The TfoX N-terminal domain-containing protein from bacteria poses a mixed chemical problem. At this site, phenylalanines and methionines lie among tyrosines, charged side chains and exposed loop backbone, so a binder has to cover greasy surface without stranding the polar groups. All structures and binding outcomes here are computed, and none has been checked by experiment.

Target sequence: MAGRTVTVMAVSNDYRDFVLELLAPLGQVSARRMFGGVGIYANGLFFALIADDVLYLKGDEDLKVAFEAVGSQAFAPFEDGKTMAYWTAPAEALDDQDLLLDWARKSLAVAARKQKPSPKGRGRGPR

Starting minibinder, 92 residues: MERERELRERLIRAADRVLREFPDVKPLRSIVEELKRRLRSVPIRNLMAAFDRIDRRVRRETKNPELKRAFFIRIFEPNASEYERLYREAQQ

Co-folded model of the target and the binder:
């Protein structure tokens, strides 16, 4: 009886492709669809996700304040209301690519700080 | 390699946590044991296929709409950047 009851986290191809197009200037932007949701990477860093055709951006304690000041809401994927460290992209940002990219770069910075050190060899100097 | 082994260990621990989080989903133990077997044995390049197979089982065998979210949020998301890095290295 169970097989027809699960439609959670569905993400349309059109919405995913729209979001990826807007984010493309960030670099090598890609997506992976898994368990009905979509994870979004820039340059190998997971910093955003789409669930139920809503874009969520990764945050931390500082970025939470900024998100909530513009009306963004924390991602609550479970019925118990527990939230994750992702916030809805600000509503006006989906109509303003430069604004979206400004927010996304902040989320990427959060993702980079949380990543374990990578054995890349050479340092990255300020070039 | 140590990074790959650490990734697999984290994924396995996360799968056990999901099993504990959903004690009333009867087929879940079997599903998690399959995931863990694949996490121990398949090459890194095939891990996404292993997750896809588990996604299909969860969709077909369970009625808990939060379970797919738990696999995405508890297992995949915390490890997603490291998996992507190791996957790209294996393609060389």
């Amino acid at each position: 009886m169970a097989g027809r009851t699960v439609t959670v986290m569905a993400v349309s191809n059109d919405y995913r492709d729209f979001v990826l197009e807007l984010l493309a200037p960030l670099g090598q932007v890609s997506a992976r669809r898994m368990f009905g949701g979509v994870g979004i990477y820039a340059n190998g860093l997971f910093f955003a996700l789409i669930a139920d055709d809503v874009l969520y951006l990764k945050g931390d304690e500082d970025l939470k304040v900024a998100f909530e000041a513009v009306g963004s809401q924390a991602f609550a994927p479970f019925e118990d209301g527990k939230t994750m460290a992702y916030w809805t992209a600000p509503a006006e940002a989906l109509d303003d690519q430069d604004l979206l990219l400004d927010w996304a770069r902040k989320s990427l910075a959060v993702a980079a700080r949380k990543q374990k050190p990578s054995p890349k060899g050479r340092g990255r100097g300020p070039r | 390699m140590e990074r790959e082994r650490e990734l697999r260990e984290r994924l396995i621990r996360a799968a056990d946590r999901v099993l504990r989080e959903f004690p009333d989903v009867k087929p879940l133990r079997s599903i998690v044991e399959e995931l863990k077997r694949r996490l121990r044995s398949v090459p890194i390049r095939n891990l996404m296929a292993a997750f896809d197979r588990i996604d299909r089982r969860v969709r077909r065998e369970t009625k808990n709409p939060e379970l797919k979210r738990a696999f995405f949020i508890r297992i995949f998301e915390p490890n997603a950047s490291e998996y992507e890095r190791l996957y790209r290295e294996a393609q060389q």

This binder is the first baseline. Its helices 3 and 4 surround target Phe35, helix 4 also lies against target Pro77 and Phe78, and helix 5 covers target Tyr41 and Phe46.

## Design 1

Arg59 to Lys with Phe76 to Pro sharply reduces predicted binding. Binder Arg59 has no lasting target partner, while Phe76 grazes target Arg32, Tyr41 and Phe46. The variant cannot be reliably placed on the target, plausibly because proline disrupts helix 4.

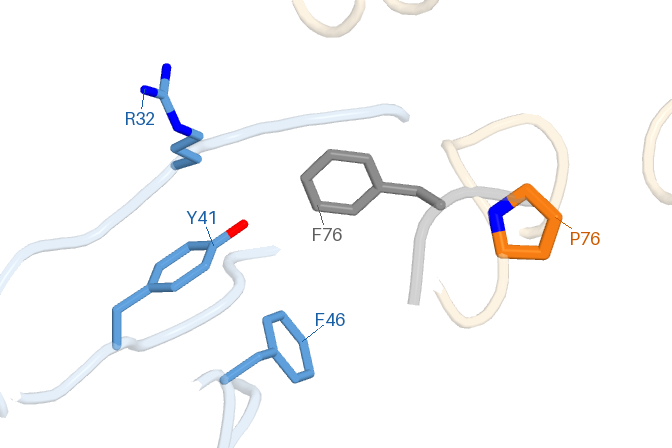
Phe76 to Pro overlaid on the earlier pose, with the old side chain gray, the new one orange, and target Arg32, Tyr41 and Phe46 blue. The close-ups each come from a single predicted structure, whose polar contacts are dashed; only those that persist from model to model count as bonds in the text.

## Design 2

With Arg3 to Leu and Asp52 to His, predicted binding is essentially unchanged. Glancing contacts become fuller ones, Leu3 against target Pro119 and His52 against target Met34. The extra packing brings no clear benefit, so the baseline stays.

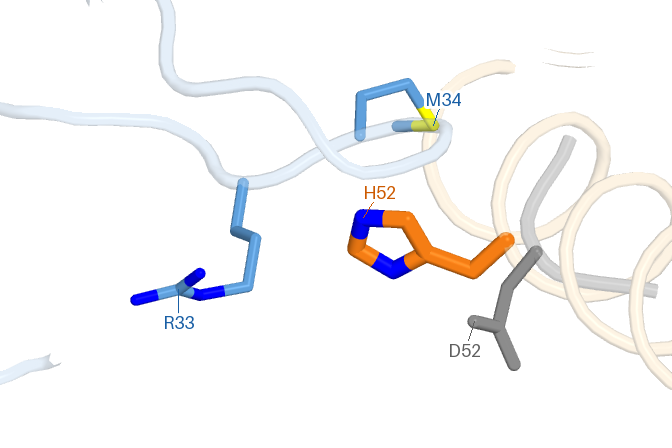
Asp52 to His beside target Arg33 and Met34.

## Design 3

Lys68 to Gln and Arg85 to Gln improve predicted binding. On helix 4, Gln68 keeps the lysine's contact with target Phe35 and adds a hydrogen bond to target Thr7. Binder position 85 only exchanges faint contacts. A neutral amide may suit the edge of an aromatic patch better than a charge, though neither mutation is tested alone. Both enter the baseline.

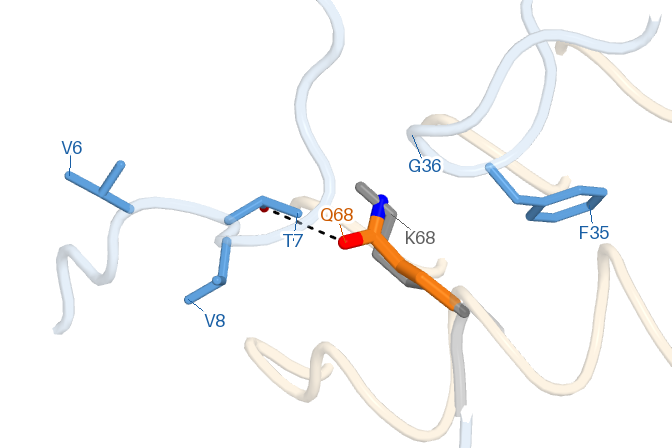
Lys68 to Gln near target Thr7, Val8 and Phe35.

## Design 4

After Gln68 to Pro and Glu84 to Trp, predicted binding is greatly reduced, and no trustworthy complex emerges. Proline cannot reproduce the hydrogen bond to target Thr7 and may distort helix 4. Tryptophan cannot replace the salt bridge from helix 5 to target Arg32.

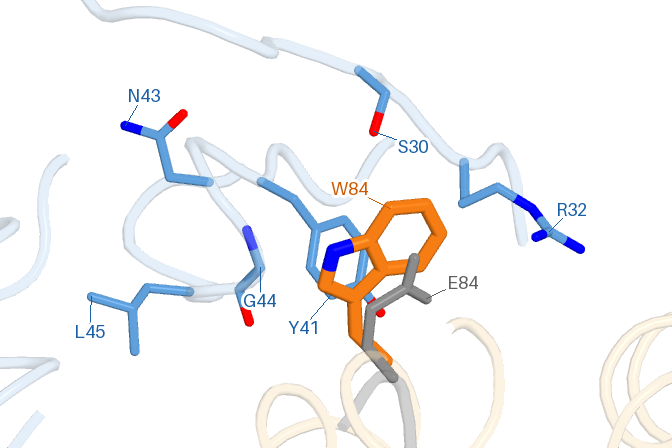
Glu84 to Trp with target Arg32, Tyr41 and Gly44.

## Design 5

Phe71 to Leu and Phe72 to Tyr, neighbors on helix 4, strongly reduce predicted binding. Both still meet target Phe35, but Tyr72 trades target Met9, Gly37 and Leu49 for Met34 and Met84, and helix 3 loses some packing. The added hydroxyl may be unwelcome in this largely nonpolar hollow.

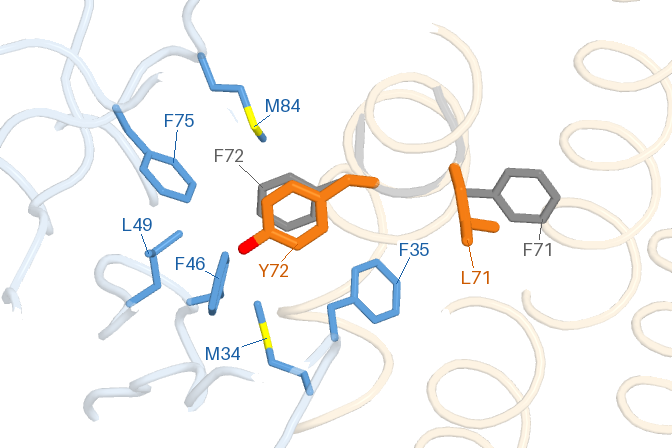
Phe72 to Tyr and Phe71 to Leu near target Met34, Phe35 and Leu49, with the old binder overlaid on the new pose.

## Design 6

Glu77 to Arg with Arg88 to Leu leaves predicted binding much reduced and the binder's placement uncertain. In the baseline, Glu77 rests on target Phe46 and hydrogen-bonds to target Tyr86, while Arg88 bonds to target Gln28. Reversing one charge and removing the other probably upsets these polar pairings.

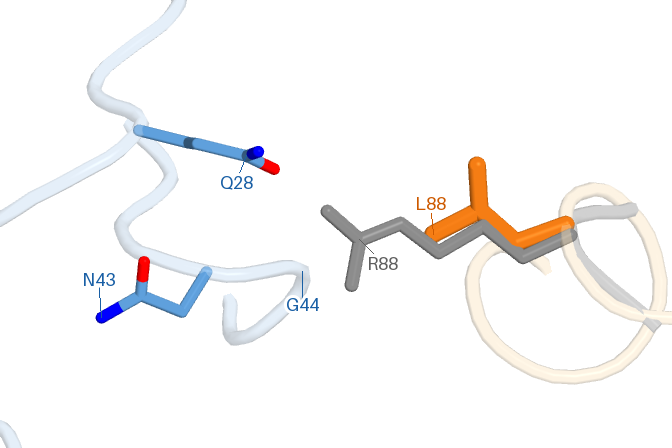
Arg88 to Leu overlaid on the earlier pose, near target Gln28, Asn43 and Gly44.

## Design 7

Arg74 to Ser and Glu84 to Gln reduce predicted binding. The short serine loses the arginine's contact with target Phe78. Gln84 stays against target Tyr41 but, being neutral, gives up the salt bridge to target Arg32. Either loss could be responsible.

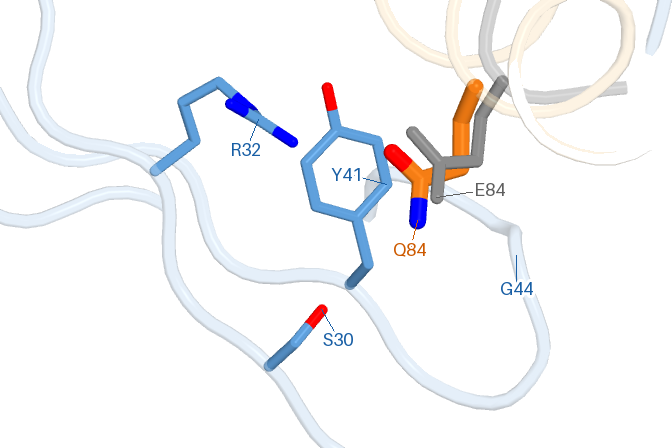
Glu84 to Gln beside target Arg32 and Tyr41.

## Design 8

When Gln68 to Asn accompanies Phe76 to Val, predicted binding is reduced. Asn68 touches target Val8 instead of Thr7 and Phe35. Val76 keeps target Met34 and reaches Phe35, but binder Asp55 loses its hydrogen bond to that phenylalanine and binder Phe72 its packing there. The shorter side chains seem to unsettle the fit around this loop.

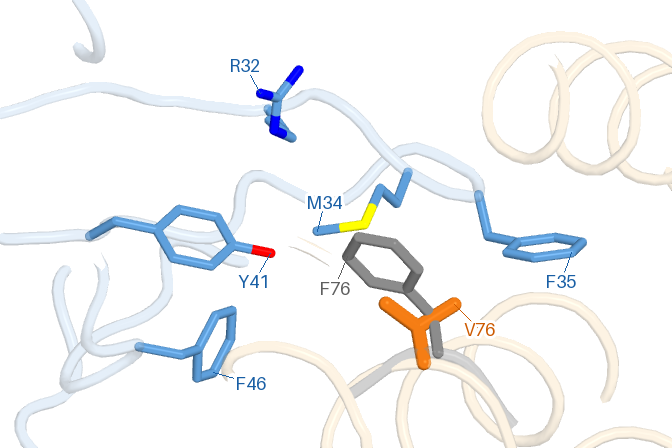
Phe76 to Val with target Met34, Phe35 and Tyr41.

## Design 9

With Arg59 to Gln and Arg74 to Phe, predicted binding is improved. Phe74 takes over the contact with target Phe78, and an aromatic ring plausibly matches that partner better than a flexible, charged chain. Gln59 drops a faint contact with target Thr7, and binder Arg88 loses its bond to target Gln28. The contributions cannot be separated, and both mutations join the baseline.

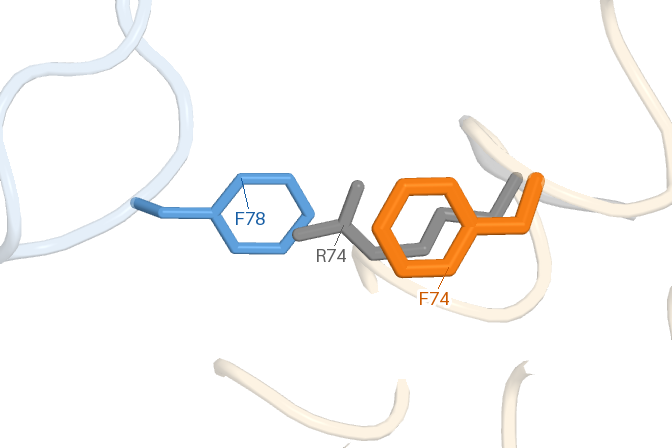
Arg74 to Phe beside target Phe78.

## Design 10

Phe71 to Leu and Ile73 to Glu reduce predicted binding severely. Binder Ile73 lies against target Pro77, Phe78 and Met84, whereas glutamate retains only the methionine, and Leu71 merely skims target Phe35. The binder shifts, perhaps to avoid burying a carboxylate in a hydrophobic patch.

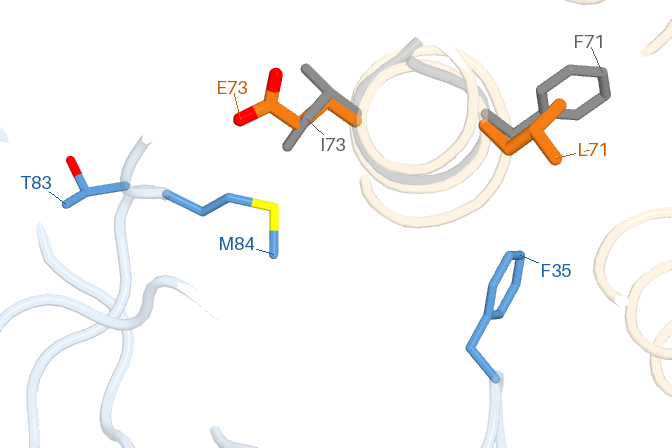
Ile73 to Glu and Phe71 to Leu near target Phe35 and Met84, with the old binder overlaid on the new pose.

## Design 11

Arg13 to Glu plus Met48 to Ser gives reduced predicted binding. Position 13, on helix 1, has no regular target contact in either form. On helix 3, Met48 lies along target Arg32, which serine hardly reaches, making lost packing the likelier cause.

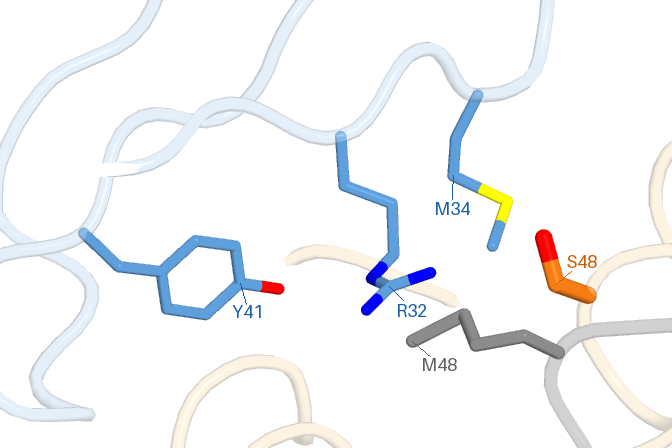
Met48 to Ser near target Arg32, Met34 and Tyr41.

## Design 12

Pairing Phe71 to Leu with Arg88 to Gln reduces predicted binding. Leu71 still meets target Phe35, and Gln88 sheds only light contacts around target Gln28 and Asn43. The contacts explain little, although leucine may cover the target ring less well.

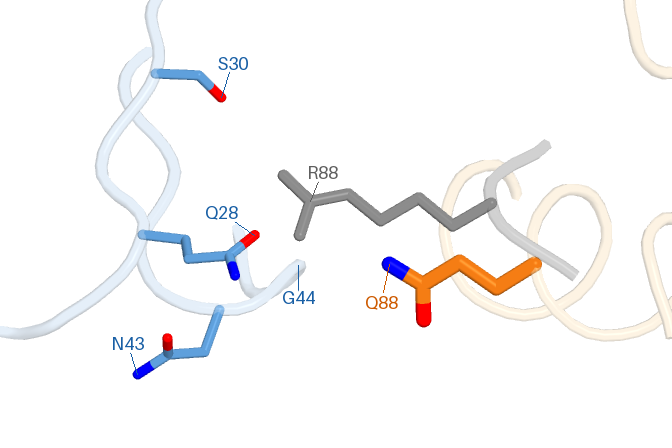
Arg88 to Gln with target Gln28, Ser30, Asn43 and Gly44.

## Design 13

Following Glu77 to Thr and Tyr87 to Leu, predicted binding is reduced. Thr77 remains against target Phe46 but loses the hydrogen bond to target Tyr86, probably for lack of reach. Binder position 87 only brushes target Arg32 either way.

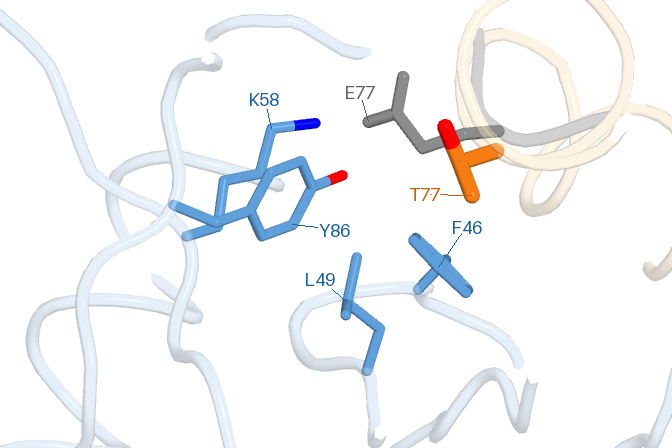
Glu77 to Thr near target Phe46, Lys58 and Tyr86.

## Design 14

Ile54 to Met and Phe71 to Trp greatly reduce predicted binding. Met54 loses the isoleucine's slight contact with target Phe35. Trp71 still touches that ring, but the binder docks differently, suggesting that the original arrangement cannot accommodate the extra bulk.

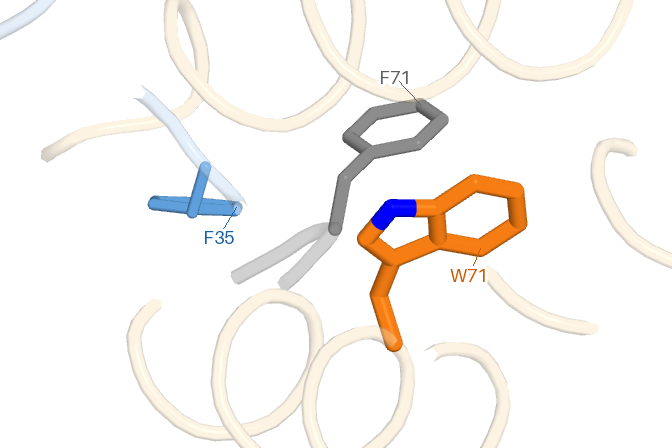
Phe71 to Trp beside target Phe35.

## Design 15

Phe51 to Leu with Pro65 to Ile leaves predicted binding about the same. Leu51 moves from target Phe35 to Met34, and Ile65 adds target Thr7 to the proline's contact with Val8. Losses elsewhere, including the bond from binder Arg69 to the target Thr7 backbone, may offset these gains. Neither mutation is kept.

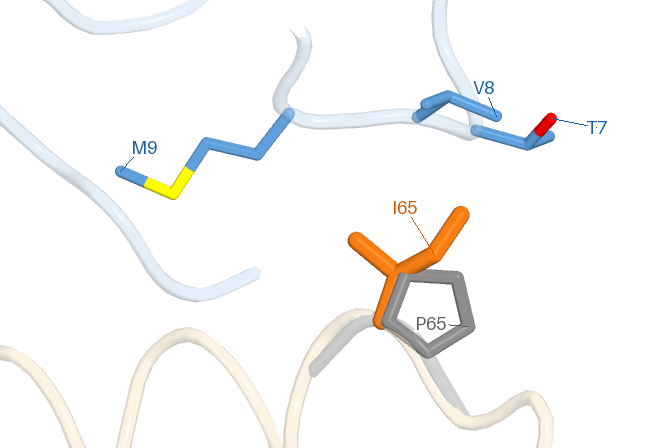
Pro65 to Ile with target Thr7, Val8 and Met9.

## Design 16

Together, Met48 to Ser and Phe71 to Leu reduce predicted binding. Ser48 lets go of target Arg32, while Leu71 stays on target Phe35. The hydrogen bond from binder Asp55 slips along the target backbone from Phe35 to Gly36, consistent with a looser fit from smaller side chains.

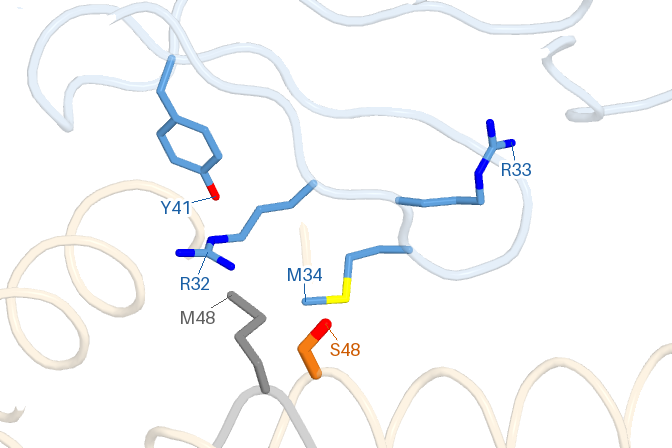
Met48 to Ser beside target Arg32, Arg33 and Met34.

## Design 17

With Arg69 to Leu and Glu84 to Gln, predicted binding is sharply reduced. Leu69 still packs against target Met9 and Pro77, but cannot donate the arginine's hydrogen bonds to the backbone of target Thr7 and Pro77. Gln84 again forfeits the salt bridge to target Arg32. Packing alone apparently cannot replace these polar links.

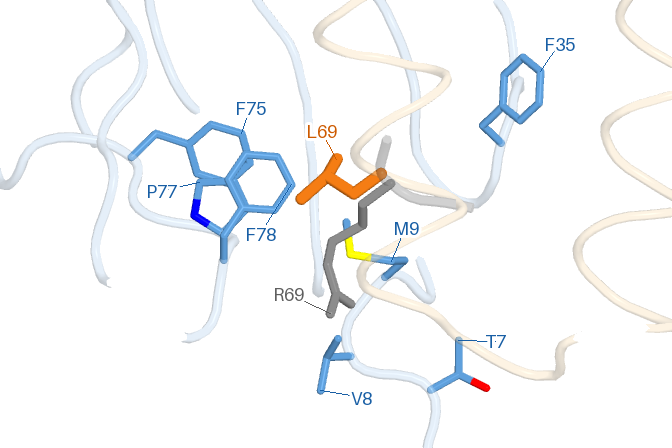
Arg69 to Leu among target Thr7, Met9, Phe75 and Pro77.

## Design 18

Gln68 to Met and Ala70 to Glu cause a large reduction in predicted binding. They keep their respective contacts with target Phe35 and Phe78, but binder Glu66 loses its packing on target Phe78 and its bond to the target Glu79 backbone. Another negative charge near this acidic loop may repel it.

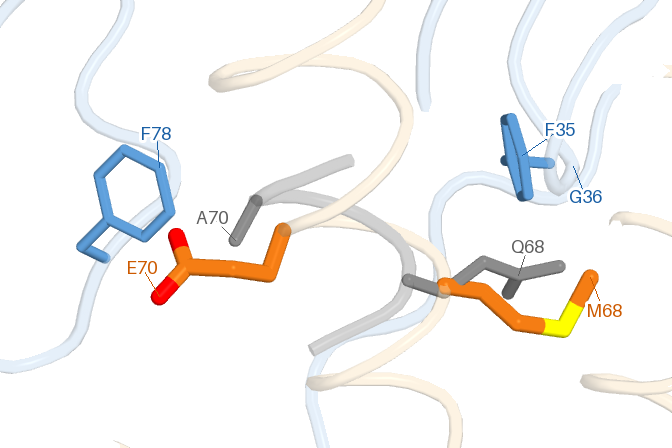
Gln68 to Met and Ala70 to Glu with target Phe35, Gly36 and Phe78.

## Design 19

Asp55 to Thr with Glu77 to Asp strongly reduces predicted binding and yields no dependable docking. In the baseline, Asp55 hydrogen-bonds to the backbone of target Phe35, and Glu77 to target Tyr86. Threonine lacks the carboxylate and aspartate shortens the reach, so both links may be compromised.

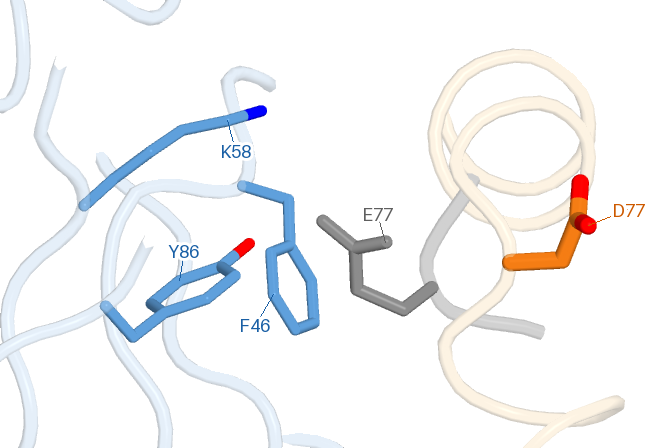
Glu77 to Asp overlaid on the earlier pose, near target Phe46, Lys58 and Tyr86.

## The resulting binder

Design 9 is the best overall, with predicted binding greatly improved over the start and a confidently modeled interface. It carries Arg59 to Gln, Lys68 to Gln, Arg74 to Phe and Arg85 to Gln. In this model, Gln85 hydrogen-bonds to target Gln115, while Gln68 touches target Phe35 without its earlier bond to target Thr7.

Final sequence: MERERELRERLIRAADRVLREFPDVKPLRSIVEELKRRLRSVPIRNLMAAFDRIDRRVQRETKNPELQRAFFIFIFEPNASEYEQLYREAQQ

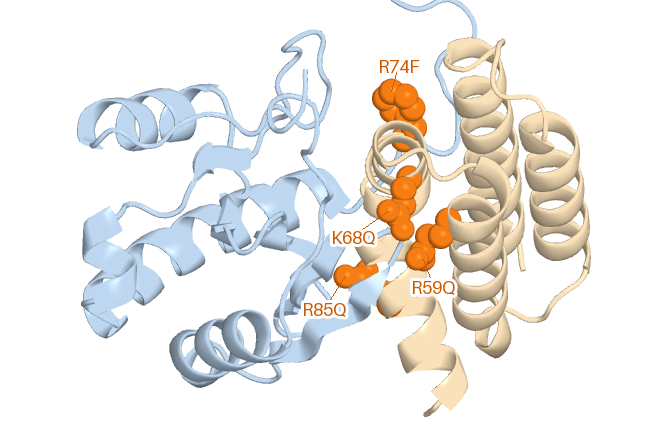
The whole final complex, with the target pale blue, the binder pale orange, and side chains that differ from the start as orange spheres.

## What this target wants

Because the mutations come in pairs, preferences at single positions are inferences. The predictions favor a hydrophobic face on binder helix 4, with Phe71 and Phe72 against target Phe35, and Ala70, Ile73 and Phe74 against target Phe78. Glutamine suits binder position 68 at the rim, and the long Met48 suits target Arg32.

They also favor polar side chains with the charge and reach to anchor that face: binder Asp55 to the target Phe35 backbone, Arg69 to the target Thr7 and Pro77 backbone, Glu77 to target Tyr86, and Glu84 to target Arg32.

Binder positions 3, 51, 52 and 65 tolerate the changes tried. The predictions argue against proline at 68 or 76, acids at 70 or 73, leucine or tryptophan at 71, tyrosine at 72, and shortening or neutralizing the polar anchors.